# Substitutions in a minibinder against an archaeal aminotransferase domain

The target was an archaeal protein containing a class I/class II aminotransferase large domain, and the sequence used may cover only one domain of it.

Target sequence: MQYAVLEAMEKAPDYPAKMCQEFKARRDLICERLNAMEGVSCHIPTGAFYVFPKVDVPGMNSEEIAMALLEGGVLCSPGSAFGEAGEGHLRFAYTIGREDISRGMDRVEKVLAKLRGQ

The binding site combined loops and neighbouring helices, with hydrophobic, acidic and basic surfaces. Facing it was a 92-residue minibinder.

Starting binder: QKDEDIIFLHGAGDFATLAFLIRTARRYKKSKKLIIRILKAFAKQNPNEAVKYFKKLIARAKKNGDEELVKIISEEIIKLAFELLKEEEEKQ

Predicted starting complex, target first:
Amino acid sequence: MQYAVLEAMEKAPDYPAKMCQEFKARRDLICERLNAMEGVSCHIPTGAFYVFPKVDVPGMNSEEIAMALLEGGVLCSPGSAFGEAGEGHLRFAYTIGREDISRGMDRVEKVLAKLRGQ
Amino acid sequence: QKDEDIIFLHGAGDFATLAFLIRTARRYKKSKKLIIRILKAFAKQNPNEAVKYFKKLIARAKKNGDEELVKIISEEIIKLAFELLKEEEEKQ
Repeated sequence: MQYAVLEAMEKAPDYPAKMCQEFKARRDLICERLNAMEGVSCHIPTGAFYVFPKVDVPGMNSEEIAMALLEGGVLCSPGSAFGEAGEGHLRFAYTIGREDISRGMDRVEKVLAKLRGQ
Repeated sequence: QKDEDIIFLHGAGDFATLAFLIRTARRYKKSKKLIIRILKAFAKQNPNEAVKYFKKLIARAKKNGDEELVKIISEEIIKLAFELLKEEEEKQ
């Protein structure tokens, strides 16, 4: 529901500028936070409401990392769910508010640091 | 303060996502506590769909012979049903 509504809003010629600005701010926030993490690289996406960072944790695949994040209180998708080419990546949506994105990134940072023995 | 919650950086909380998470958590032999945490988070995110989703999960768990999972999900359905009834009473 929420995903489909946001896609429709992006395609409509009268798409509200305030909504577009909010989602750009969410995207920029999540990308900035992810790119500051060791072993994580994230391109700014040109499309809708997802980022696909490459996440490298020695000895762990994307499913294992996603499960560790879930235990740390963050739900994301392992890249392997989208085929073999997605392995080594995670998918995050930025369809929640910026405060919750910040809280989520704090948890991702903590979990990834722990997995690296830091 | 909400260290037991789950922050949804996944997008829509559809059944396919829920089923995948539960199946994966069971495959990695994760605790009952994590399973319950997942179920509660999805019910919070999708209160109008949660009972339907949980019934589908129970059907799959029965087919797989996973009696423990059936028990876990059944208990969460009961809790969710009470919460939905309370919300209906408060709306009236």

The binder's N-terminal loop paired with the target backbone around L75, while its first two helices lay against the target stretch from E63 to P78. All structures and binding effects described here were predicted, not measured. Each mutant was compared with its parent, the best design so far, and residues belong to the binder unless marked as the target's.

## K30E/R37H

For the K30E/R37H mutant, predicted binding strength shrank sharply. In the parent, K30 formed a salt bridge with target E71, and R37 hydrogen-bonded to that residue's backbone. Glutamate may have repelled target E71, and histidine may have been too short to reach it, but the mutant could not be placed reliably on the target.

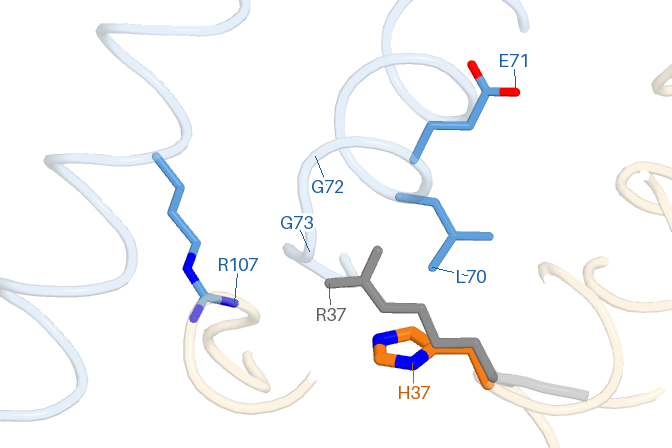
R37H near target E71 and R107, with the mutant laid onto the parent's pose (old side chain gray, new one orange, target residues blue). In every panel, a dashed line is a polar contact in that particular model; the text follows the consensus of the predictions, so the two can differ.

## L9Y/F42V

After L9Y/F42V, the binder was predicted to bind more loosely. Loop residue L9 had occupied a pocket lined by target V74, F92, I96 and G104. Tyrosine reached further, to target I30, I101 and M105, and hydrogen-bonded to the backbone of target I101. However, V42 in helix 2 lost its contact with target L75, and H10 lost backbone hydrogen bonds. Either substitution could have been responsible.

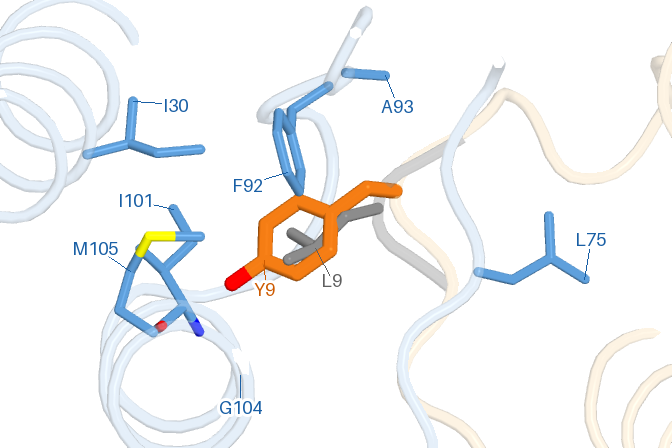
L9Y among target I30, F92, I101 and M105.

## F20Y

F20Y was expected to make binding much stronger. In helix 1, F20 had rested against target P78, whereas tyrosine's hydroxyl formed a hydrogen bond with target E63. Supplying a donor to that carboxylate while keeping an aromatic ring probably explained the gain. This mutant became the parent.

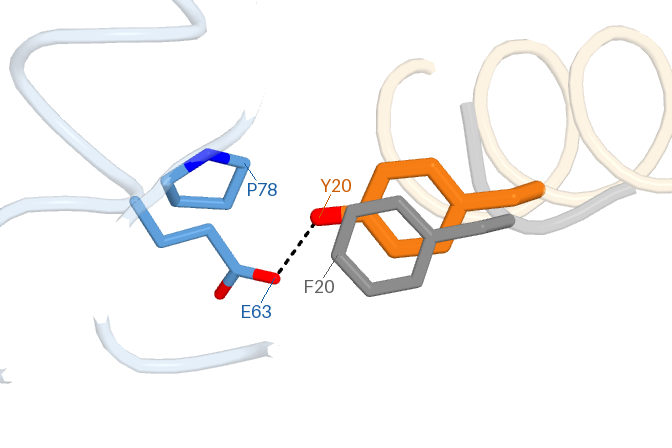
F20Y beside target E63 and P78.

## D5A/I7V

The predictions made D5A/I7V a loser for binding. Alanine removed the loop's salt bridges to target R103 and R107. I7 had lain against that same target helix and paired with the backbone of target G73 and L75, but valine only touched target L75. The binder shifted and I6 took over the pairing, suggesting that the loop had slipped out of register.

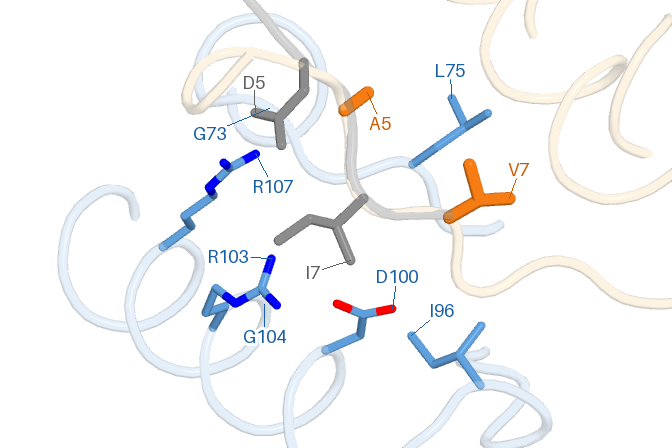
D5A/I7V with target G73, L75, R103 and R107.

## T24L

With T24L in place, the binder's modelled affinity for the target was lower. Both threonine and leucine sat against target E63 and M67 from helix 1. Elsewhere, L34 lost contact with target L70, but the contacts offered no clear explanation.

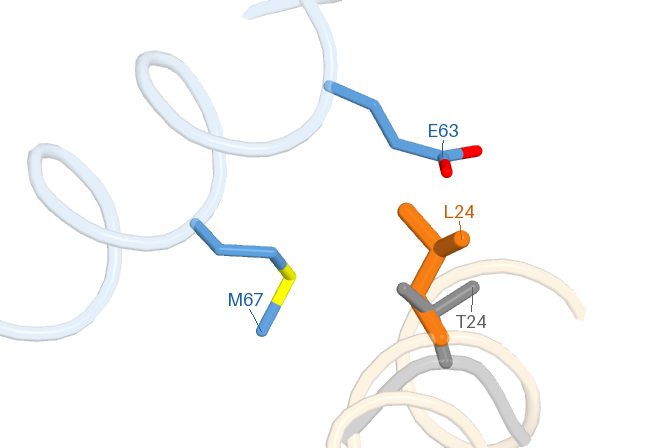
T24L against target E63 and M67.

## Y20I/A25L

For Y20I/A25L, computed binding strength fell steeply. Isoleucine could not make Y20's hydrogen bond to target E63, and leucine added bulk to helix 1 where A25 had only grazed target M67. No dependable arrangement of the complex emerged, so both the lost bond and crowding remained possible causes.

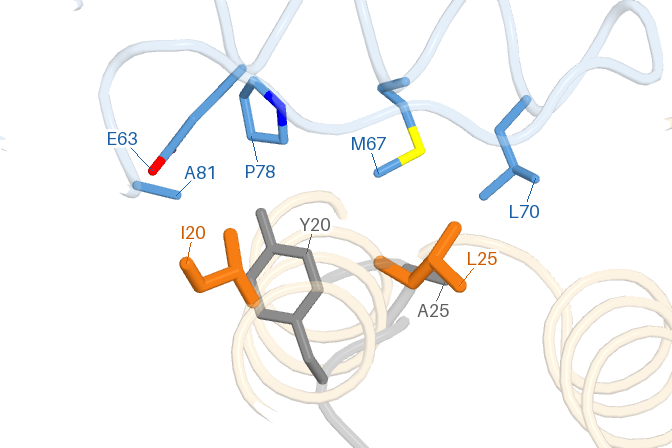
Y20I/A25L with target E63, M67 and P78.

## I6K/L34S

After I6K/L34S, the binder was predicted to hold on far more loosely. I6 had nestled against target L70, G73, V74 and L75. In a shifted complex, lysine instead formed a salt bridge with target D100, close to the like charge of target R103. Serine in helix 2 still touched target L70 but no longer target E71. Making these hydrophobic residues polar may have unseated the loop.

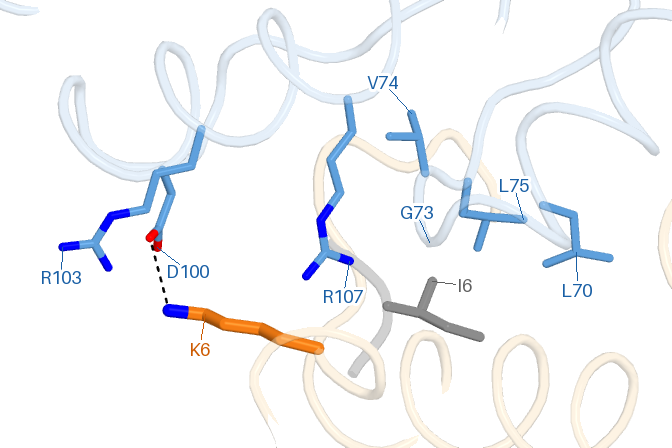
I6K with target L70, L75, D100 and R103.

## H10Q

H10Q was expected to make binding neither stronger nor weaker. Glutamine kept the backbone pairing with target L75 and the packing along target L75, C76 and S77. Histidine's hydrogen bond to target S77 disappeared, so it seemed dispensable. The parent was retained.

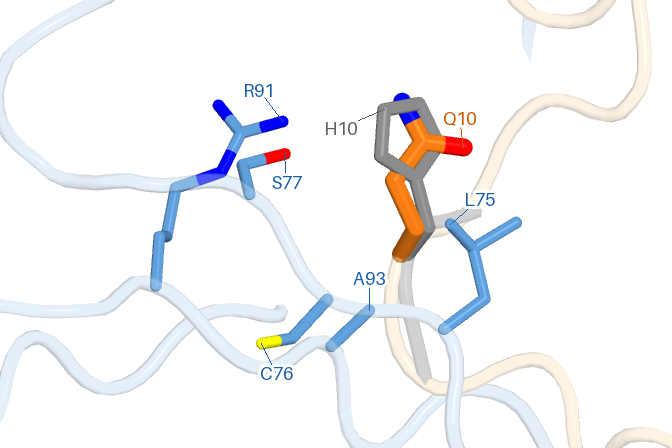
H10Q alongside target L75, C76 and S77.

## K30H

K30H came out as a predicted loss for binding. From the loop between the helices, lysine had touched target M67 and formed a salt bridge with target E71. Histidine, shorter and mostly uncharged, scarcely reached that glutamate, suggesting that the charge pair mattered.

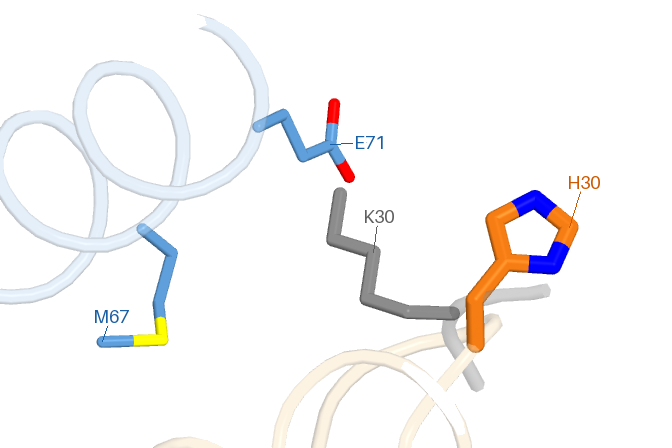
K30H near target M67 and E71.

## R37A

With R37A, the binder was predicted to bind much worse. Alanine removed the hydrogen bond from helix 2 to the backbone of target E71. It also removed a positive charge near target R107, but arginine's contribution apparently outweighed any repulsion.

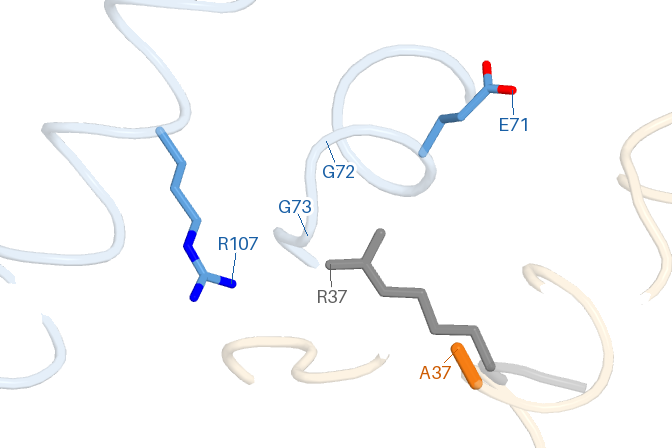
R37A near target E71 and R107.

## D5N/F42P

For the D5N/F42P mutant, modelled binding strength dropped greatly. Asparagine kept a backbone hydrogen bond to target R107 but lost the salt bridges to target R103 and R107. Proline gave up F42's contact with target L75 and may have distorted helix 2, since it lacks a backbone NH. Their effects could not be separated.

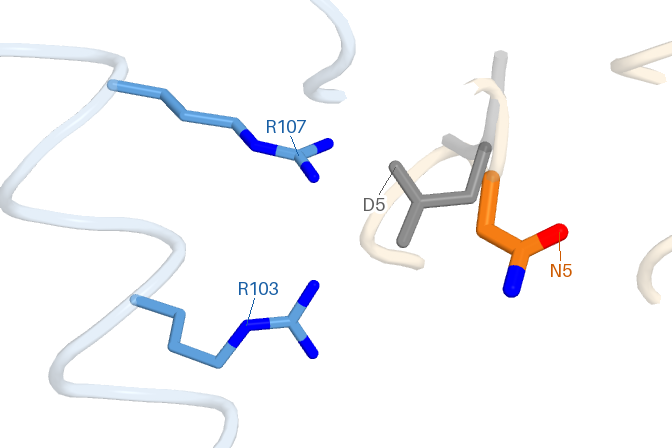
D5N beside target R103 and R107.

## R27V

After R27V, computed binding was far looser. Arginine had reached from helix 1 to form a salt bridge with target E63, whereas valine made no lasting contact. As with F20Y, the result suggested that this glutamate rewarded complementary polar partners.

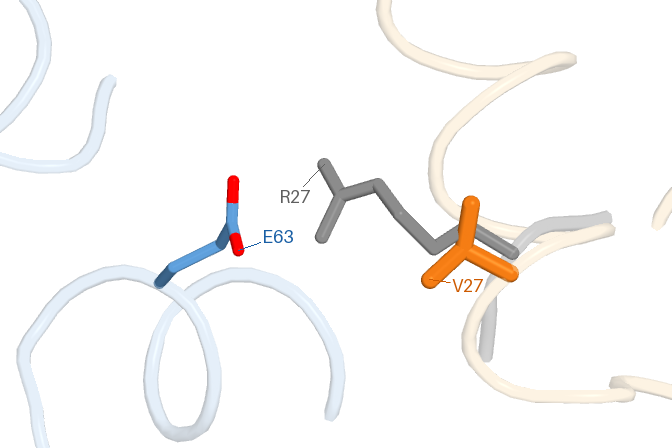
R27V opposite target E63.

## I7Y/R37H

Much weaker binding was expected from I7Y/R37H. Tyrosine may have been too bulky for I7's place against target R103, G104 and R107, and histidine may have missed R37's bond to the backbone of target E71. As with the earlier mutant containing R37H, the modelled complex was too uncertain to check these ideas.

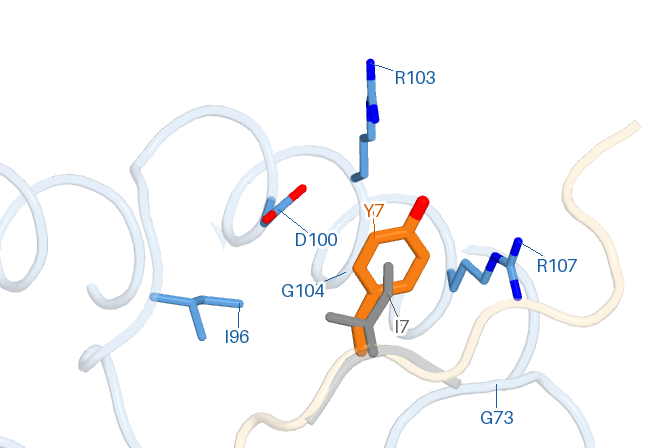
I7Y near target R103, G104 and R107.

## K2E/L9G

K2E/L9G was a heavy loser in predicted binding. Neither residue at position 2 held a stable target contact. Glycine, however, left L9's pocket unfilled, and positions 9 and 10 lost their backbone pairing with the target. That made L9G the likelier cause, although it was not tested alone.

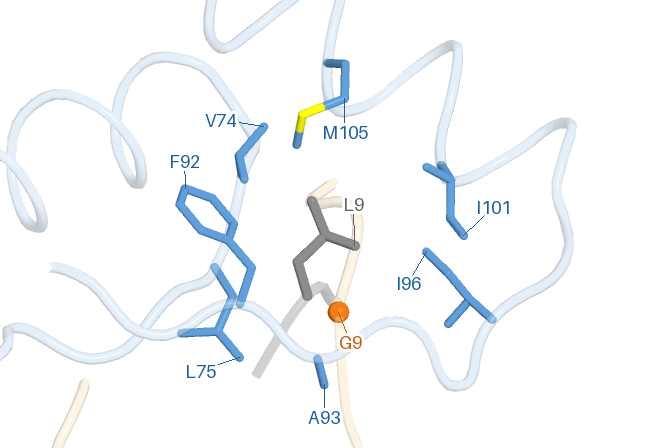
L9G among target V74, F92 and I96.

## L9K

With L9K alone, the binder's modelled affinity was far lower. Lysine merely brushed target L75, and both leucine's pocket contacts and the backbone pairing at positions 9 and 10 vanished. The cost of burying a charge among hydrophobic residues probably kept it out.

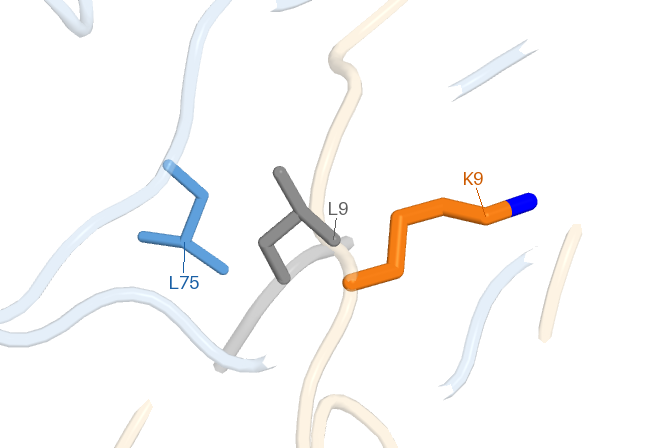
L9K near target L75, with the parent laid onto the mutant's pose.

## L34I

For L34I, predicted binding strength shrank. Leucine in helix 2 had touched target L70 and E71, while isoleucine kept only the former. I6 and F42 also lost hydrophobic contacts. Branching closer to the backbone may have made an equally sized side chain fit less well.

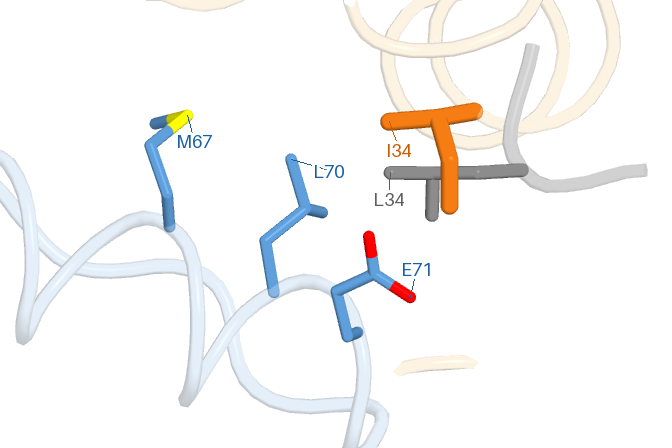
L34I with target M67, L70 and E71.

## L9F/H10L

After L9F/H10L, the binder was predicted to bind more tightly. Phenylalanine kept L9's pocket contacts and backbone bonds while extending to target I30, I101 and M105. L10 retained only packing against target L75, and D14 gained a salt bridge with target R91.

Fuller pocket occupancy was a reasonable explanation, though neither substitution was isolated. Tyrosine had reached the same residues in the less favoured L9Y/F42V, where its polar hydroxyl or the accompanying F42V may have cancelled any benefit. L9F/H10L was carried forward with F20Y as the new parent.

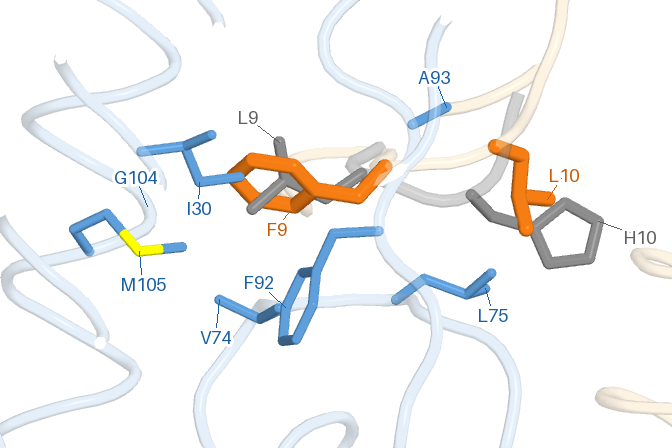
L9F/H10L with target I30, L75, F92 and M105.

## G11E

G11E was expected to weaken binding. Glycine had only skimmed target Y50, A93 and T95, whereas glutamate gained a hydrogen bond to target S77 and a salt bridge to target R91. However, the binder shifted, and D5 lost its salt bridges to target R103 and R107. The local gains apparently failed to repay that disruption.

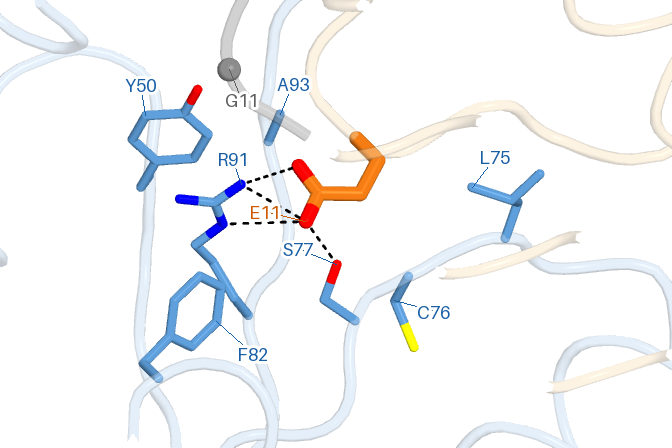
G11E near target S77 and R91, with the parent laid onto the mutant's pose.

## The final design: L9F/H10L/F20Y

The best design carried L9F/H10L/F20Y. It was predicted to bind far better than the starting binder, and its interface was modelled with confidence.

Final binder: QKDEDIIFFLGAGDFATLAYLIRTARRYKKSKKLIIRILKAFAKQNPNEAVKYFKKLIARAKKNGDEELVKIISEEIIKLAFELLKEEEEKQ

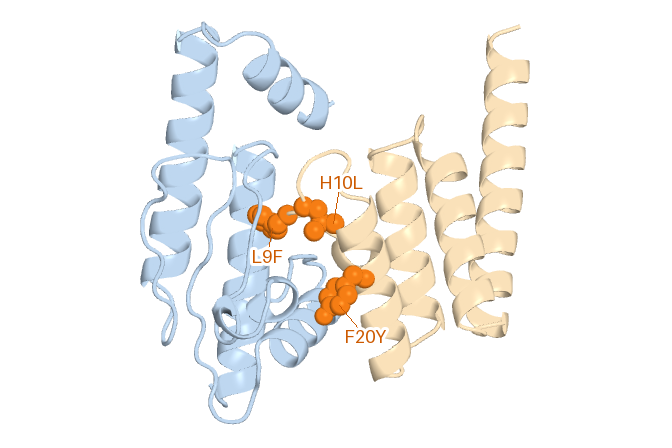
The final complex, with the target pale blue, the binder pale orange and the L9F/H10L/F20Y side chains as orange spheres.

## What this target wanted from a binder

The predictions favoured a loop paired with the target backbone through positions 7 and 9, with a large hydrophobic side chain at 9. Phenylalanine there did best, in company with L10, and position 10 also tolerated glutamine. Isoleucines at 6 and 7 and an acidic residue at 5, facing target R103 and R107, appeared worth keeping, although that evidence came from paired substitutions.

Around the helices, the predictions favoured tyrosine at 20 and arginine at 27 for target E63, lysine at 30 for target E71, threonine at 24, and leucine at 34 against target L70. Arginine was also preferred at 37, even though its hydrogen bond was absent from the final model.

They disfavoured lysine or glycine at the pocket, shorter replacements for the basic side chains at 27, 30 and 37, and new contacts gained at the price of displacing the loop.